# Side-chain preferences of a minibinder against SarZ

A helical phenylalanine lay at the heart of the binding site on the HTH-type transcriptional regulator SarZ from Gammaproteobacteria, its ring contacted by two helices of a 93-residue minibinder. All structures and outcomes described here were computed from models of the interface, not measured.

Target sequence: MNKNLELPTQEESNSPQLLLKNQVCFSLYSASNAMIRAYRPLLNELDLTYSQYLAMMVIWERNGINVKELGQELHLDSGTLTPLLKRLEVKEIITRQRSTQDERIRQVFLTNKGSELKKQALSVPNAIFCKSQLEIEELLLLKATCEKLLNNLQE

Starting binder sequence: GFRGMIEHIRRFVRSARRVLRRLAREGYTEDQLEFHEALVLTLMQRIEMDLEEIARNPGGPNAGQHAREYTELYRQLQEIHAVIRAMLARVRQ

In silico complex, binder last:
């Protein structure tokens, strides 16, 4: 007759939910690190770190953005953002000014040097996109999926 | 090299046409079109840079062939860009 079904034994080494190869988070982490490494030689030519480059992309689009809004756009808290902006200011590519309406509000403005740097930066997206060899359909899906994940985890 | 980039851009052009036809049938957002436009402009800029490099080194291996292939791909990207611009104009109405 049929034997009672034995439940499979779960050993630590046989827990597929804990295997690194099954982790979406590790794939995302690894791809992000690879992208940052690929940016490095191009961003060195601009004298920017990757996080500084991200901040500059927002500032180039929104000259005069307040620091709080900049942090929201970058998903960064003030403890990370303030030292980043200080370093950009030391490089003379931005200035920070108090709002005339509310002295607790700081706004970020481009210098002439910062505005000219934008022209040199236009080639940076080229390097990553071209190295990726991804098709447009894959890029659209990747972008949408990452944004969905971000939105879900922030709420 | 140039050969690898030319093949990448060629694959992009085929995929881009397929994607735009699908978006036209099924619906699209401004964000999808703006992202697609950014990629097209990025590749057009890459072609401009590579054509300038070829012009500086005209005796390089297959320089003439690479220049002709890049020139044709640039024309195709311009056509794709025009389609994206038309679709953007419609969604922004």

That phenylalanine, F129, formed a hydrophobic surface with I136, L139 and L140, beside the acidic E135 and E137. Throughout, residues numbered above 100 belong to the target and all others to the binder. Each trial mutated the template, meaning the best design up to that point, and was compared with it.

## The surface around F129 and C130

In trial 1, L39→Y lowered computed binding. The leucine, on binder helix 2, had rested against F129, I136 and L139. The tyrosine variant could not be placed reliably on the target, so a poor fit of the larger, more polar ring was only a possibility.

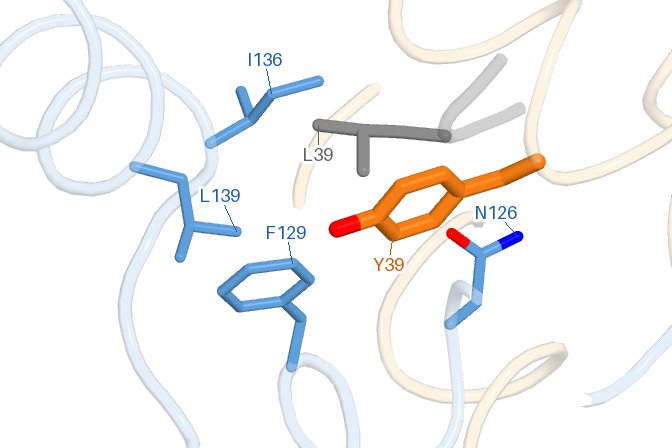
L39→Y near N126, F129, I136 and L139, with the old side chain gray, the new one orange and target residues blue. The close-ups each come from a single predicted structure, whose polar contacts are dashed; the discussion ignores those that don't recur across predictions.

M5→I, in trial 2, was predicted to be harmless but brought no gain, and the template stayed as it was. The methionine on helix 1 had touched C130, whereas isoleucine made no stable contact, suggesting that this interaction contributed little.

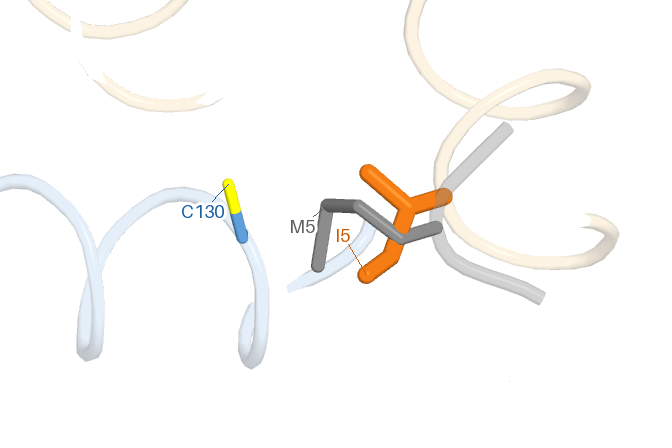
M5→I beside target C130.

## The backbone at I136 and E137

Trial 3, F12→N, produced a large predicted gain and became the template. The phenylalanine on helix 1 had lain against F129 and I136. Asparagine kept both contacts, reached E135 and hydrogen-bonded to the I136 backbone. Nearby, S15 exchanged its hydrogen bond to E135 for one to the E137 backbone, and V19 met L140. The small amide probably satisfied a main-chain polar group that a phenyl ring could only cover.

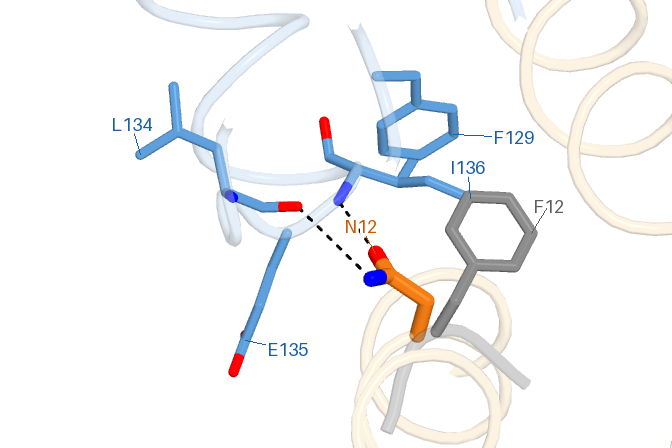
F12→N among target F129, L134, E135 and I136.

With S15→T + R46→M in trial 4, computed binding fell sharply. S15 had bonded to the E137 backbone, while R46 on helix 2 had leaned on N126 and C130. No dependable model of the complex emerged, and the effects of the two mutations could not be separated.

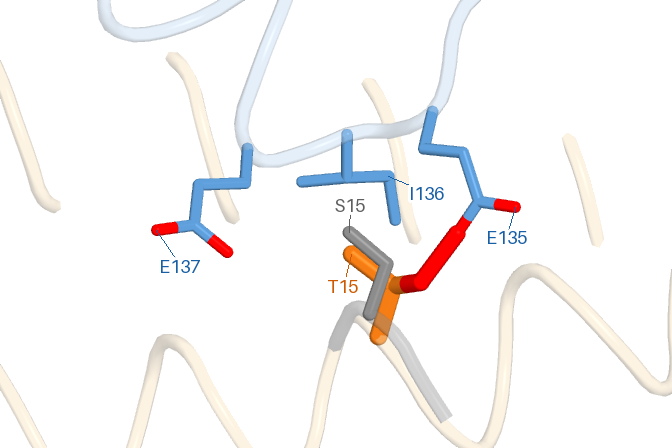
S15→T beside target E135, I136 and E137.

S15→D came out far behind in the prediction for trial 5, again with an uncertain binding geometry. Replacing the neutral hydroxyl with a carboxylate next to E135 and E137 plausibly introduced charge repulsion.

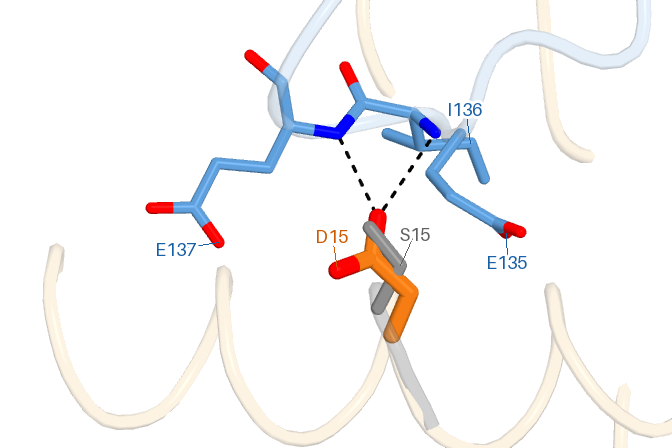
S15→D beside target E135, I136 and E137.

In trial 6, N12→Y was expected to hurt severely. The new contacts could not be established, but tyrosine removed the amide that had bonded to the I136 backbone. Like the original phenylalanine, it may have been too bulky for this position.

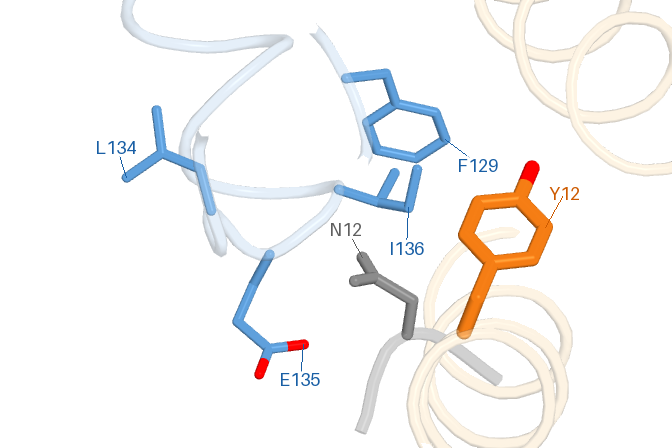
N12→Y among target F129, L134, E135 and I136.

## The hydrophobic face and its N126 border

Trial 7 repeated L39→Y on the N12 template and again gave a predicted loss. Tyrosine reached the same partners as leucine, F129, I136 and L139, but V19 parted from L140. Accommodating the ring may have shifted the binder enough to loosen packing elsewhere.

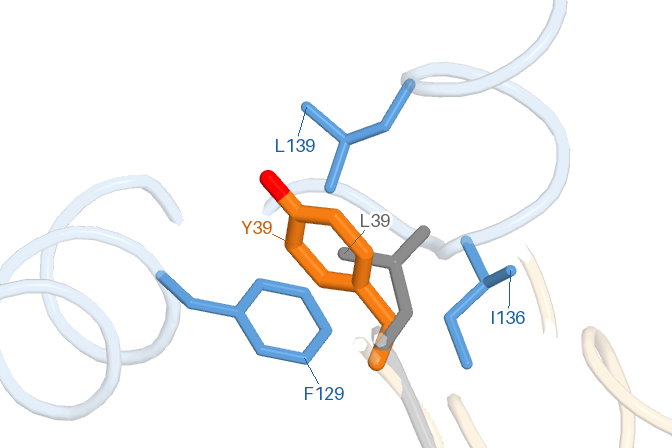
L39→Y against target F129, I136 and L139.

H36→W + R46→S, both on helix 2, was predicted to be harmful in trial 8. Tryptophan lay against L140 instead of the histidine's partner, I136. Serine hydrogen-bonded to N126 but fell short of C130. In addition, H8 moved from Q133 to F129, and the hydrogen bonds linking R11 to Q133 and T42 to N126 disappeared. This spread of changes suggested a repositioned binder, for which either mutation could have been responsible.

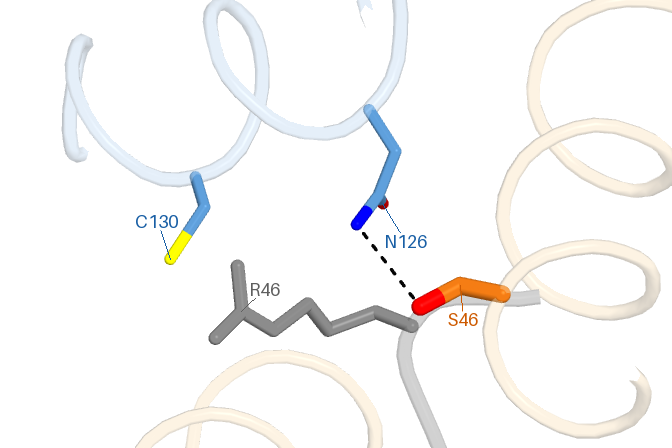
R46→S beside target N126 and C130.

In trial 9, H8→F + T42→L raised computed binding greatly, and both mutations entered the template. On helix 1, phenylalanine retained the histidine's contacts with C130 and Q133 and added F129. On helix 2, leucine preserved the threonine's packing against N126 and F129 and its backbone hydrogen bond with N126, while extending to P125. R11 gained a salt bridge to E135, although N12 left F129. Fuller nonpolar coverage around F129 was a likely explanation, but neither mutation was tested alone.

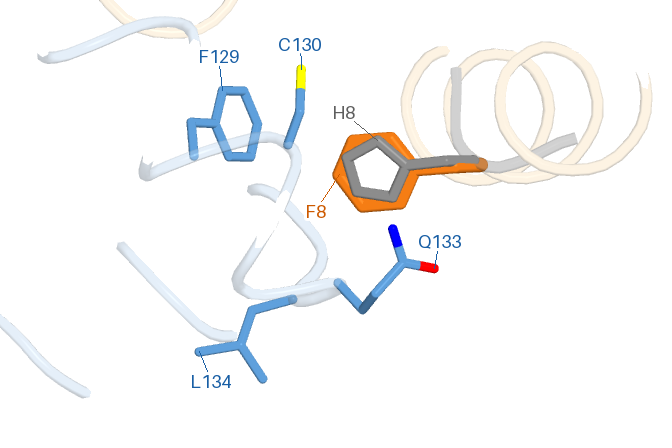
H8→F among target F129, C130, Q133 and L134.

Trial 10, L43→F + R46→P, brought a large predicted loss. Position 43 on helix 2 switched from F129 to I136, and proline touched N126 without the arginine's hydrogen bond or its contact with C130. L39 gained L140, but F8 lost F129, F35 lost L139, and the backbone bond between L42 and N126 broke. Proline lacks the amide hydrogen used in helical bonding and may have distorted the helix, though the larger ring at 43 could also have contributed.

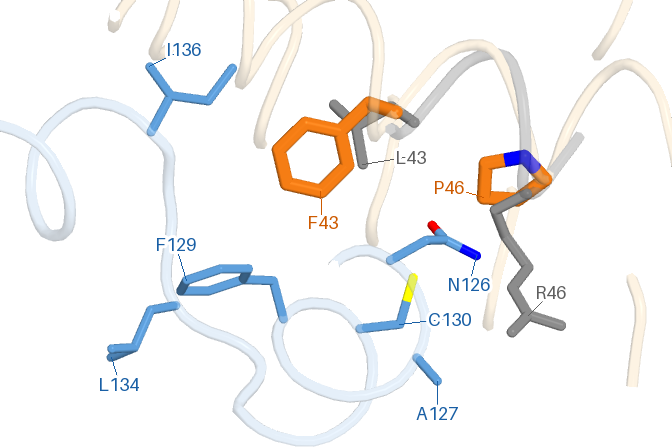
L43→F + R46→P near target N126, F129, C130 and I136.

## From L140 across to P125

V19→Y + R46→H finished far behind the template in the prediction for trial 11. Tyrosine on helix 1 kept the valine's contact with L140 but not with E137, and F35 separated from L139. Histidine reproduced the arginine's hydrogen bond to N126 and contact with C130. Crowding at position 19 was therefore plausible, but a cost from replacing arginine could not be excluded.

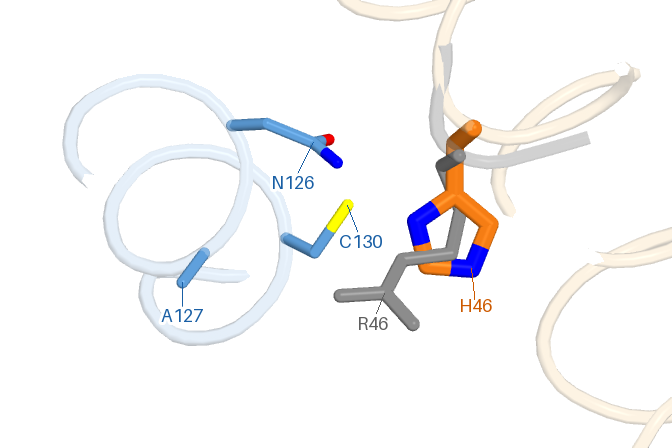
R46→H beside target N126, A127 and C130.

In trial 12, H36→I + G60→A was expected to help, and the pair was carried forward. Isoleucine met I136 as histidine had, perhaps offering a better nonpolar match. N12 gained packing against I136 and Q32 against L140, while V19 lost L140. Position 60, in a binder loop, had no lasting target contact before or after, although an indirect contribution from alanine remained possible.

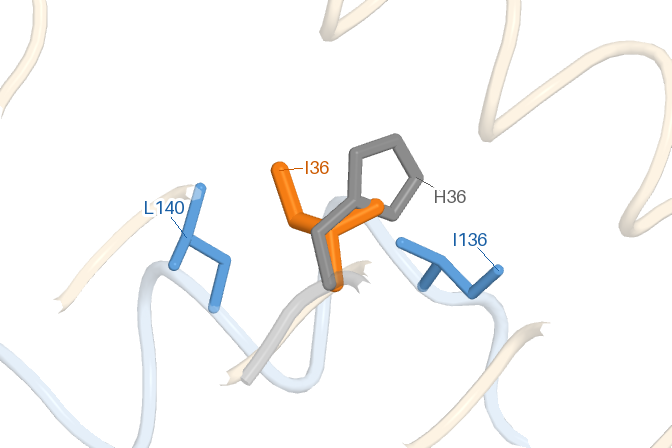
H36→I near target I136 and L140.

Trial 13 combined L42→K + L43→G, and computed binding dropped steeply. Lysine maintained the leucine's contacts with P125, N126 and F129, whereas glycine only grazed F129, against which L43 had rested. A charge on a nonpolar surface, the missing side chain and the tendency of glycine to weaken helices were all possible causes.

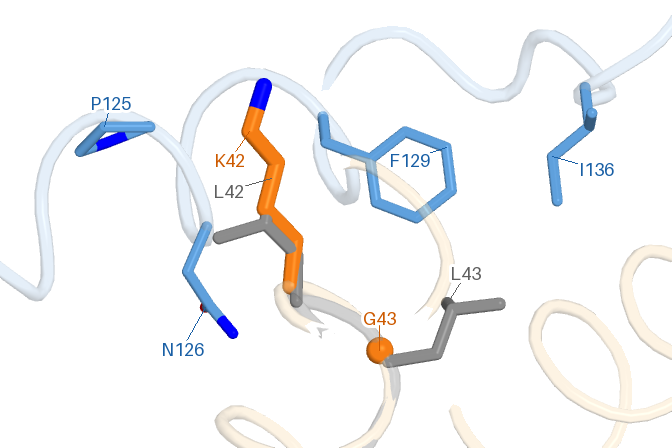
L42→K + L43→G near target P125, N126, F129 and I136.

## The stretch from E135 to L140

S15→Q, in trial 14, was predicted to be very harmful. Glutamine kept the serine's contacts and added hydrogen bonds to E135 and the I136 backbone, while F8 reached L134 and Q45 reached N126. However, F8 left C130, R11 lost its hydrogen bond to Q133, and R18 lost its salt bridge to E135. The longer side chain apparently made its bonds at the expense of its neighbors, consistent with every larger residue tried here faring poorly.

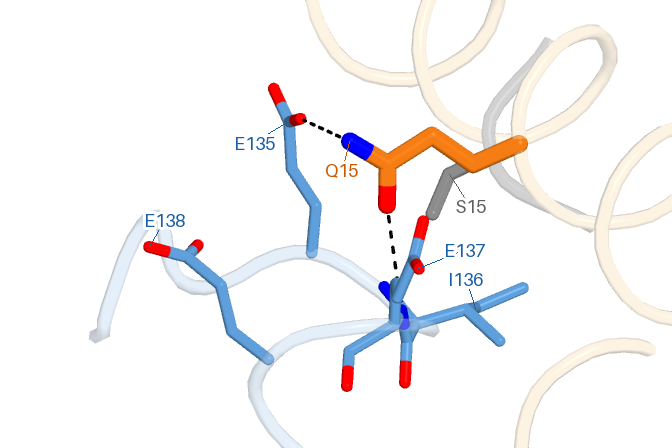
S15→Q beside target E135, I136, E137 and E138.

In trial 15, Q32→E left computed binding essentially unchanged and was not retained. Both side chains lay against L140 from helix 2, suggesting that this contact depended little on charge.

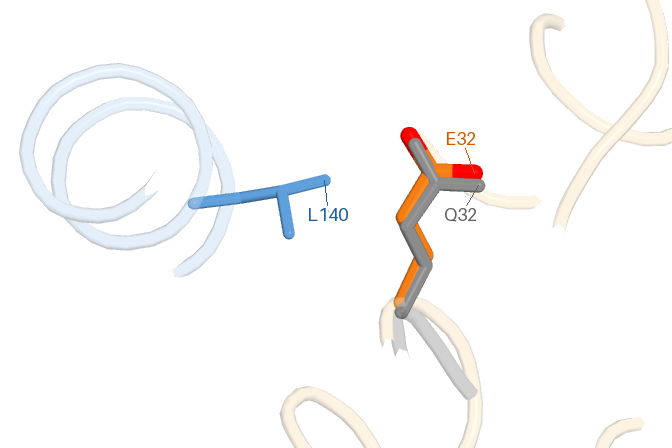
Q32→E beside target L140.

## The interface as a whole

The best design was that of trial 12, carrying H8→F + F12→N + H36→I + T42→L + G60→A. It came out far ahead of the starting binder in the prediction, with a confidently modelled interface.

Final binder sequence: GFRGMIEFIRRNVRSARRVLRRLAREGYTEDQLEFIEALVLLLMQRIEMDLEEIARNPGAPNAGQHAREYTELYRQLQEIHAVIRAMLARVRQ

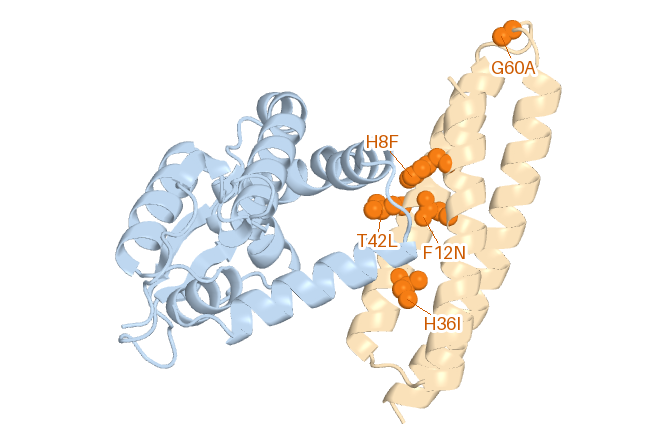
The final complex, with the target pale blue, the binder pale orange and side chains that differ from the start as orange spheres.

The predictions favored nonpolar side chains over the target's hydrophobic face: F8, L42 and L43 around F129, I36 and L39 against I136, and F35 over L139 and L140. Support for positions 8, 36, 42 and 43 came only from paired mutations, and F35 was never varied. At the backbone of I136 and E137, the models preferred small, neutral hydrogen-bonding residues, namely asparagine at 12 and serine at 15. R11, R18 and R22, also unvaried, complemented the acidic E135 and E137, while R46 bonded to N126.

Positions 5 and 32 tolerated the substitutions tried. The predictions disfavored aromatic rings at 12, larger or acidic residues at 15, tyrosine at 39, and the combinations that replaced R46 or put lysine and glycine against F129.